Engineer: The target is a DUF35 domain-containing protein from unclassified Candidatus Rokubacteria.

Target sequence: MSPEPAAGGHVVDFVPVLFPPENLKGLGRYVSVLVKLDTGCQAFGVFRGDPERLRVGTRMVVAHVDAEPDVPFFDVA

Starting minibinder: MSEEEKKLVEEIKKLVDEIKEKSDEFVVKFYLEPGENGEEEYVLSIYPKEEKDEEKIPKYRISPIMMVLYLSQFLDYLQ

Computed backbone of the complex, before any changes:
């Protein structure tokens, strides 16, 4: 089985962030995304690309997870 | 409306009240509007109170859980 690469899913919801929290102010413009992972769980994360590339259902992959900020970064698959 | 959605709506209202207590520079609104099929949808709007152009006032029609996240992050932004 390949449960280890459950690093992907699809967009359930998203919102461009105009007023970022302190720990994310260094990112510049980004989109908060809610992703339903292939495992069935939902995860919040950050998408740093063009929001026009996102729709409900867009396939996403985890690009990386940092300890600081402690949040997954998603990119379009 | 599910029990989980009711809890999220209550949390959204609490966060809106907290924001209004901490800042007089922003308008924060959480309300119902008719959606695409006439069914009511929740709307969240946050903008500087100096903004007078109705076309620039955002309306976020996002899920209640995403609203909780957005408002929580906005509270942190205000500090």
């Amino acid at each position: 089985m390949s449960p280890e690469p459950a690093a992907g899913g699809h967009v359930v919801d998203f919102v461009p962030v105009l007023f970022p929290p302190e720990n994310l102010k260094g990112l510049g413009r980004y989109v908060s995304v809610l992703v339903k992972l292939d495992t069935g769980c939902q995860a919040f994360g950050v998408f740093r690309g063009d929001p026009e590339r996102l729709r409900v259902g867009t396939r996403m992959v985890v690009a990386h997870v940092d300890a600081e900020p402690d949040v997954p970064f998603f990119d379009v698959a | 409306m599910s029990e989980e959605e009711k809890k999220l709506v209550e949390e959204i209202k609490k966060l809106v009240d907290e924001i209004k207590e901490k800042s007089d520079e922003f308008v924060v609104k959480f309300y119902l509007e008719p959606g695409e099929n006439g069914e009511e949808e929740y709307v969240l709007s946050i903008y500087p109170k100096e903004e007078k152009d109705e076309e620039k006032i955002p309306k976020y029609r996002i899920s209640p859980i995403m609203m909780v996240l957005y408002l929580s992050q906005f509270l942190d932004y205000l500090q």

Analyst: All structures and binding changes here are computed predictions, not measurements.

Engineer: The binder's Phe74, in helix 2, rests against target Phe19. What happens to binding with p.Phe74Leu?

Analyst: Predicted binding drops sharply, so the starting design remains the parent. No reliable bound arrangement emerges. Leucine is still hydrophobic, which suggests that the ring's size or flat face matters here.

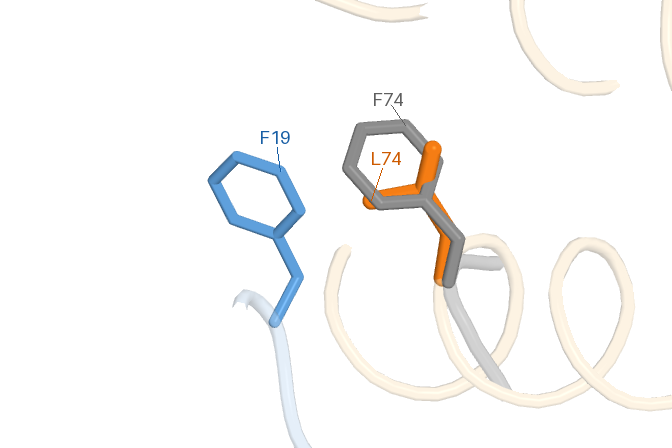
The p.Phe74Leu site, with the old side chain gray, the new one orange and target Phe19 blue. These views use one predicted model apiece and draw its polar contacts as dashes; the text follows the consensus of the predictions, so the two can differ.

Engineer: In a binder loop, Tyr60 touches target Val15, and Ile62 touches target Asp13 and Val15. Does p.Tyr60Ile + p.Ile62Tyr loosen the binder's hold?

Analyst: Yes, the modelled hold is greatly reduced, and the parent stays. The binder's placement becomes uncertain. Exchanging a ring and a branched side chain may spoil the fit against this target strand, though neither replacement can be blamed individually.

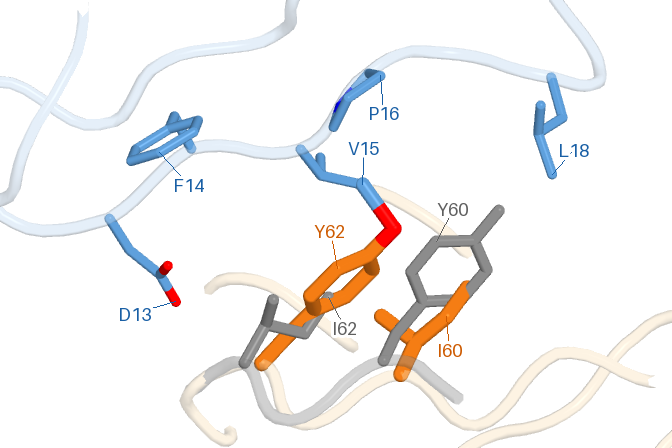
The p.Tyr60Ile + p.Ile62Tyr sites with target Asp13, Phe14, Val15, Pro16 and Leu18.

Engineer: Binder Leu69, in helix 2, lies against target Phe44. What does p.Leu69Phe do?

Analyst: It strengthens predicted binding, and this variant becomes the parent. Phe69 still meets target Phe44, while binder Met66 gains contact with target Phe14. An aromatic ring probably offers Phe44 a broader packing surface than leucine does.

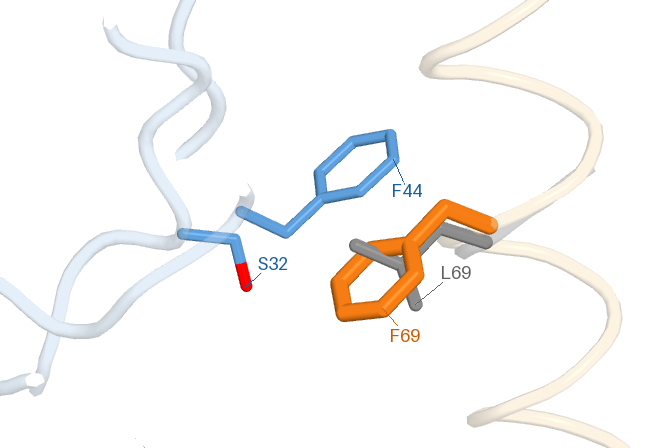
The p.Leu69Phe site with target Ser32 and Phe44.

Engineer: Binder Lys56, in a loop, has no steady partner, and Gln73, in helix 2, touches target Pro21. If the parent acquires p.Lys56Arg + p.Gln73Phe, which way does binding move?

Analyst: Far upward, by prediction, and both replacements carry forward. The binder repositions, with Phe73 nestled among target Leu24, Phe44, Val46, Pro69 and Val71. Binder Arg56, Tyr47, Pro48 and Glu51 now meet target Phe19, which binder Phe26 leaves. Binder Ile65 also loses target Phe44, and Met66 loses target Val15. Filling a hydrophobic pocket with a ring is a plausible source of the gain, but arginine's share cannot be separated out.

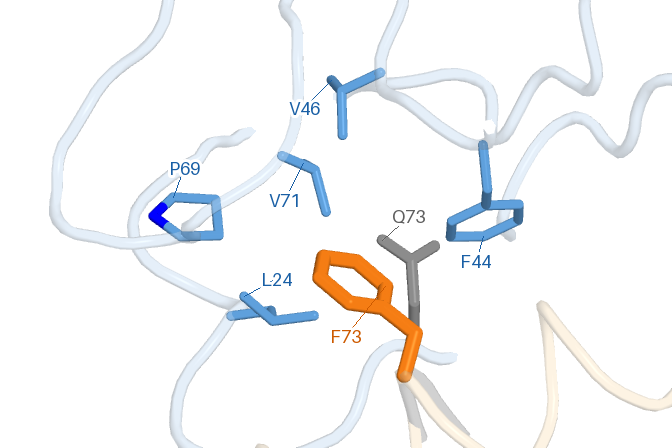
The p.Gln73Phe site with target Leu24, Phe44, Val46, Pro69 and Val71.

Engineer: Binder Ile46, in strand 2, only grazes target Phe19. What would you anticipate from p.Ile46Tyr?

Analyst: A decline in computed binding, so the parent is kept. Tyrosine does settle against target Phe19, while binder Pro58 gains target Leu18 and Met66 regains target Val15. These added contacts do not explain the decline.

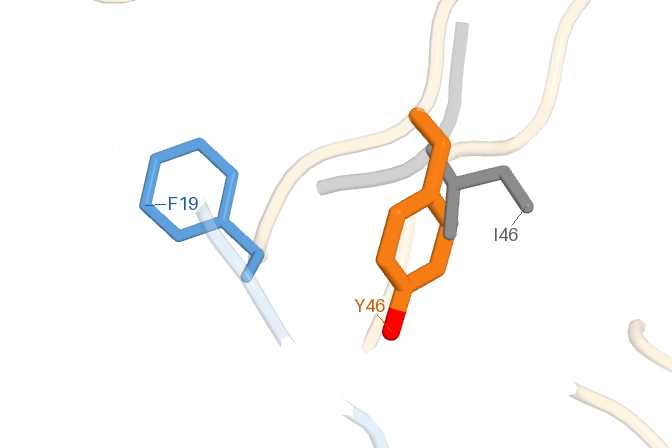
The p.Ile46Tyr site with target Phe19.

Engineer: The binder's last residue, Gln79, brushes target Glu22 and Asn23. What happens with p.Gln79Asn?

Analyst: Predicted binding stays about level, and the replacement is not adopted. Asn79 rests on target Glu22, and binder Tyr77 and Leu78 gain backbone hydrogen bonds to target Asn23. Shortening an amide side chain at a probably mobile chain end seems to matter little.

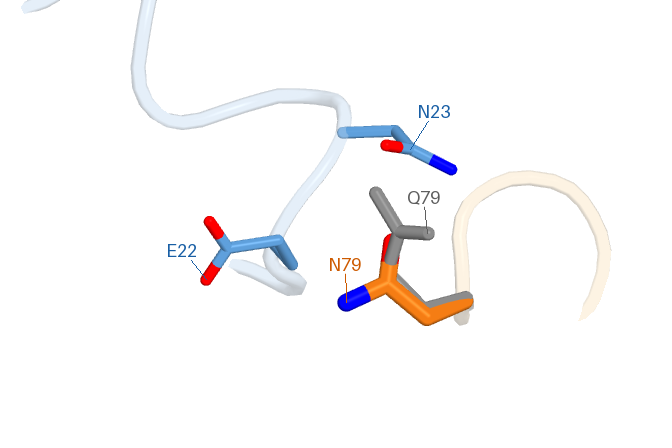
The p.Gln79Asn site with target Glu22 and Asn23.

Engineer: Binder Pro48, in strand 2, contacts target Phe19, and Phe73 occupies the hydrophobic pocket. Does p.Pro48Trp + p.Phe73Leu reduce the hold?

Analyst: Yes, the predicted hold is much weaker, so neither is kept. The binder shifts, and Leu73 lies outside the pocket on target Pro21. Trp48 still touches target Phe19, but binder Tyr47, Glu51 and Pro58 lose it as Phe26 returns. Binder Met66 and Tyr70 pick up target Val15 and Val17, respectively. Leucine may be too small to anchor the pocket, although the bulky tryptophan could also drive the shift.

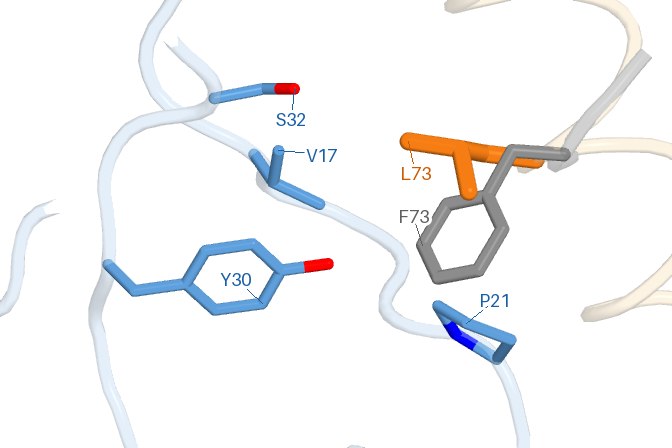
The p.Phe73Leu site with target Val17, Pro21, Tyr30 and Ser32.

Engineer: In the parent, Phe69 sits against target Leu34 and Phe44. What does p.Phe69Arg do to binding?

Analyst: It weakens modelled binding severely, and Phe69 stays. No dependable complex is predicted. This patch accepts leucine and prefers phenylalanine, so the likely problem is burying a charge against nonpolar side chains.

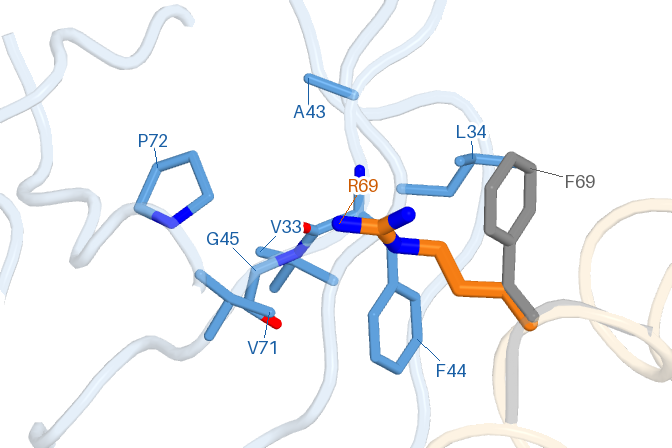
The p.Phe69Arg site with target residues including Leu34, Phe44 and Val71.

Engineer: Binder Pro58, in a loop, touches target Phe19. Met66, in helix 2, contacts target Asp13, Phe14, Ser32, Val33, Leu34 and Phe44. Where would binding go with p.Pro58Tyr + p.Met66Tyr?

Analyst: Steeply downward in the prediction, leaving the parent unchanged. The binder cannot be placed with confidence. A rigid ring may not fit where flexible methionine lies across the target's strands, and losing proline may loosen the loop. Either could be responsible.

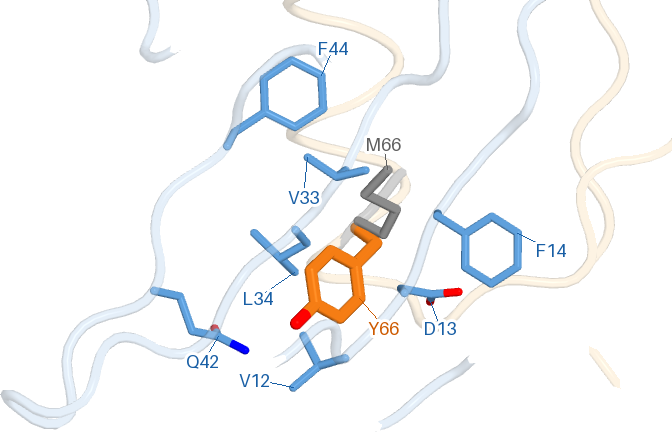
The p.Met66Tyr site with target residues including Asp13, Phe14, Leu34 and Phe44.

Engineer: Binder Phe73 is surrounded by target Leu24, Phe44, Val46, Pro69 and Val71. What would you expect from p.Phe73Asp?

Analyst: A large decline in predicted binding, so Phe73 is retained. Asp73 ends up on target Pro21, and the binder reverts toward its starting contacts: Phe26 on target Phe19, Ile65 on target Phe44 and Met66 on target Val15. Binder Tyr47, Pro48 and Glu51 leave Phe19. The pocket probably cannot accommodate a small, charged group. Since binder Arg56 is still present, the newer arrangement appears to depend on Phe73.

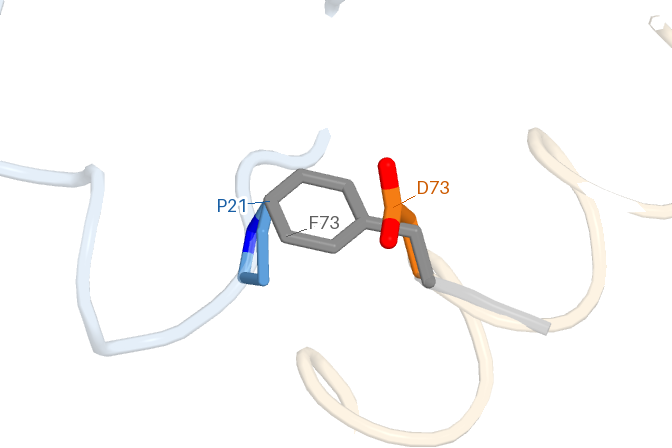
The p.Phe73Asp site with target Pro21.

Engineer: Binder Met66 spans the target strands bearing Phe14, Leu34 and Phe44. What happens if p.Met66Gln goes in alone?

Analyst: Computed binding falls a long way, and methionine stays. There is no trustworthy bound structure to inspect. Glutamine is similar in length, so polarity is the likely trouble: its amide would give up water to enter a largely nonpolar site.

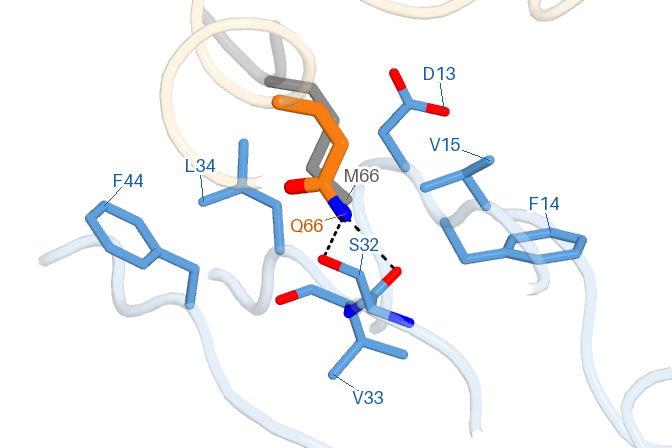
The p.Met66Gln site with target residues including Phe14, Val33, Leu34 and Phe44.

Engineer: Binder Tyr77, in helix 2, lies among target Pro21, Asn23, Leu24, Glu68 and Pro69. It hydrogen-bonds to target Glu68 and the Asp70 backbone, and its own backbone pairs with that of Asn23. Does p.Tyr77Thr weaken the hold?

Analyst: Yes, the expected hold is far weaker, so the parent stands. Thr77 keeps only target Leu24 and a backbone hydrogen bond to Asn23. Binder Phe73 loses target Val46, though Met66 gains target Val15. Threonine has a hydroxyl too, but apparently lacks the reach to bridge these target loops.

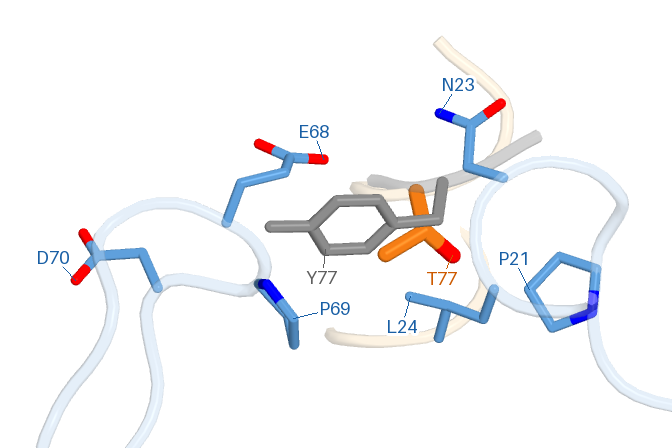
The p.Tyr77Thr site with target Pro21, Asn23, Leu24, Glu68, Pro69 and Asp70.

Engineer: Binder Pro48 and Pro58 both lean on target Phe19. What does p.Pro48Phe + p.Pro58Trp do?

Analyst: It greatly weakens predicted binding, and both prolines stay. The variant finds no convincing position on the target. The large rings may crowd Phe19, or the binder may need proline's backbone constraint; the separate effects are unresolved.

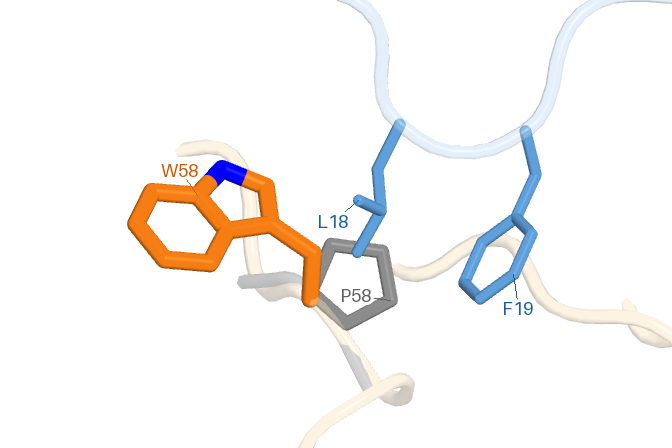
The p.Pro58Trp site with target Leu18 and Phe19.

Engineer: Binder Ile46 skims target Phe19, while Leu78, in the binder's tail, lightly touches target Pro21 and Asn23. Which direction would p.Ile46Phe + p.Leu78Ala take binding?

Analyst: Sharply downward, as modelled, so neither carries forward. Phe46 hardly reaches target Phe19, and Ala78 just brushes target Pro21. Binder Glu51 loses target Phe19 and Tyr70 loses target Ser32, while Pro58 gains target Leu18 and Met66 gains target Val15. Those gains echo p.Ile46Tyr, so a ring here may nudge the interface unfavorably, but alanine could contribute too. The contacts hardly account for so large a loss.

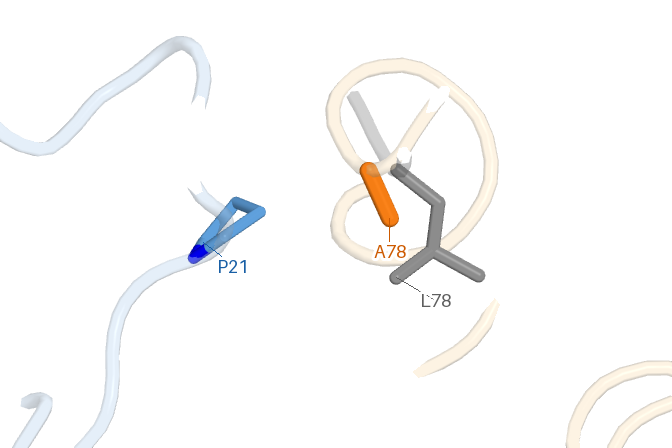
The p.Leu78Ala site with target Pro21.

Engineer: Binder Tyr70, in helix 2, contacts target Val15 and Ser32, and Phe73 fills the pocket beside target Phe44. What do you anticipate from p.Tyr70Gly + p.Phe73Trp?

Analyst: A major decline in predicted binding, and the parent is retained. How the variant would dock is unclear. Glycine removes a packing surface and tends to destabilize helices, while tryptophan may overfill the pocket. Either or both could matter.

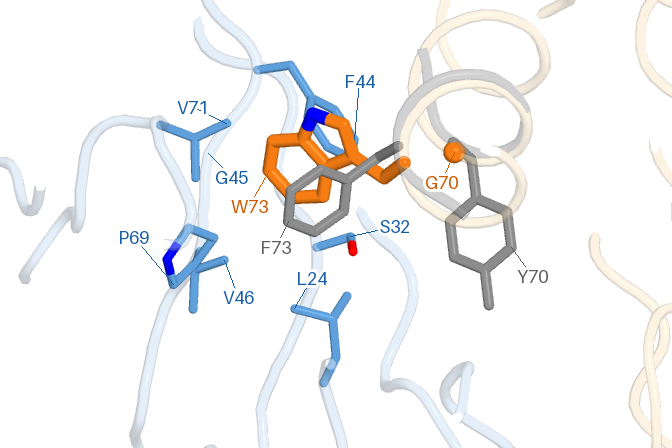
The p.Tyr70Gly + p.Phe73Trp sites with target residues including Leu24, Ser32, Phe44 and Val46.

Engineer: Binder Tyr60 rests on target Val15. What happens to binding with p.Tyr60Met?

Analyst: Predicted binding increases, and this variant becomes the parent. Met60 keeps target Val15, and binder Tyr70 gains target Val17. A flexible, unbranched side chain may fit this strand more easily and let its neighbors settle.

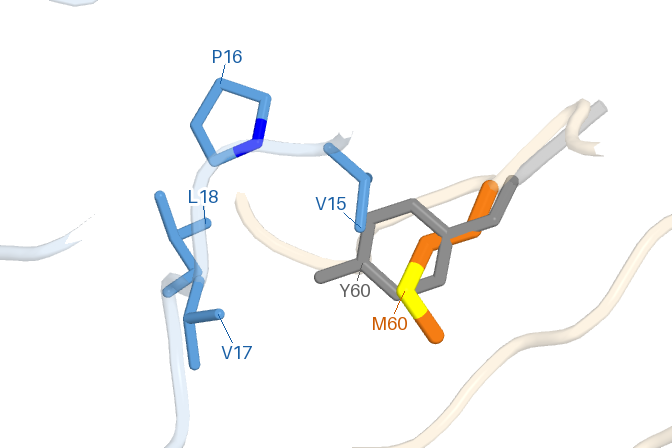
The p.Tyr60Met site with target Val15, Pro16, Val17 and Leu18.

Engineer: Binder Leu78 makes only glancing contact with target Pro21 and Asn23. Does p.Leu78Phe reduce the hold?

Analyst: Yes, the computed hold is reduced, so leucine stays. Phe78 remains just as marginal, and binder Tyr77 loses its packing against target Asn23. The ring may disturb that useful neighbor while adding little itself.

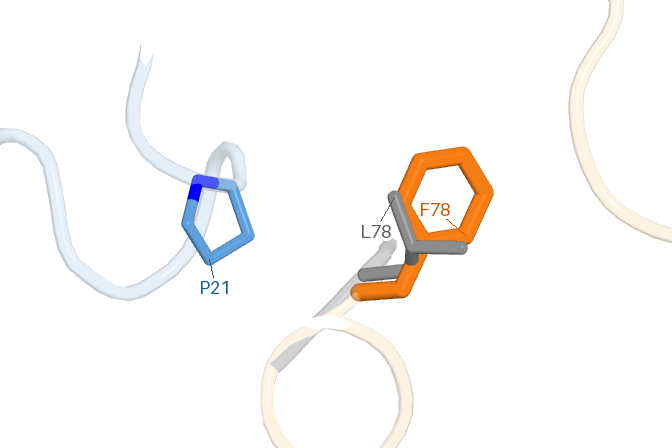
The p.Leu78Phe site with target Pro21.

Engineer: Which design comes out best overall?

Analyst: The one carrying p.Lys56Arg + p.Tyr60Met + p.Leu69Phe + p.Gln73Phe. It is predicted to bind far better than the start, with a confidently modelled interface.

Final sequence: MSEEEKKLVEEIKKLVDEIKEKSDEFVVKFYLEPGENGEEEYVLSIYPKEEKDEERIPKMRISPIMMVFYLSFFLDYLQ

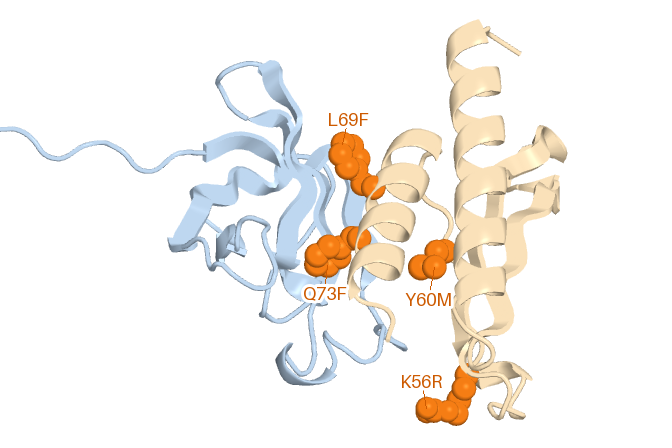
The final complex, with the target pale blue, the binder pale orange and side chains that differ from the start as orange spheres.

Engineer: What does this target want from a binder?

Analyst: The predictions favor a hydrophobic, largely aromatic face on helix 2. That means flexible, nonpolar Met66 across the target's strands, Phe69 against target Leu34 and Phe44, and Phe73 in the pocket formed by target Leu24, Phe44, Val46, Pro69 and Val71. Binder Phe74, now on target Pro20 and Pro21, is preferred over leucine in the starting design, and Tyr77 supplies both a ring and hydrogen bonds between the target's loops. Binder Tyr70 covers target Val15, Val17 and Ser32, though its contribution is not isolated.

Outside the helix, they favor methionine over tyrosine at binder position 60, beside Ile62 on target Val15, with binder Ser63 hydrogen-bonding to target Asp13. Binder Tyr47, Pro48, Glu51 and Pro58 gather around target Phe19. Arg56 has no steady contact in the final binder, so its value is uncertain.

They disfavor polar or charged side chains at binder positions 66, 69 and 73, and a short one at 77. Variants adding rings at binder positions 46, 48, 58 or 78 also fare worse, though often alongside other replacements. Extra bulk seems to pay where a hydrophobic surface has room to receive it.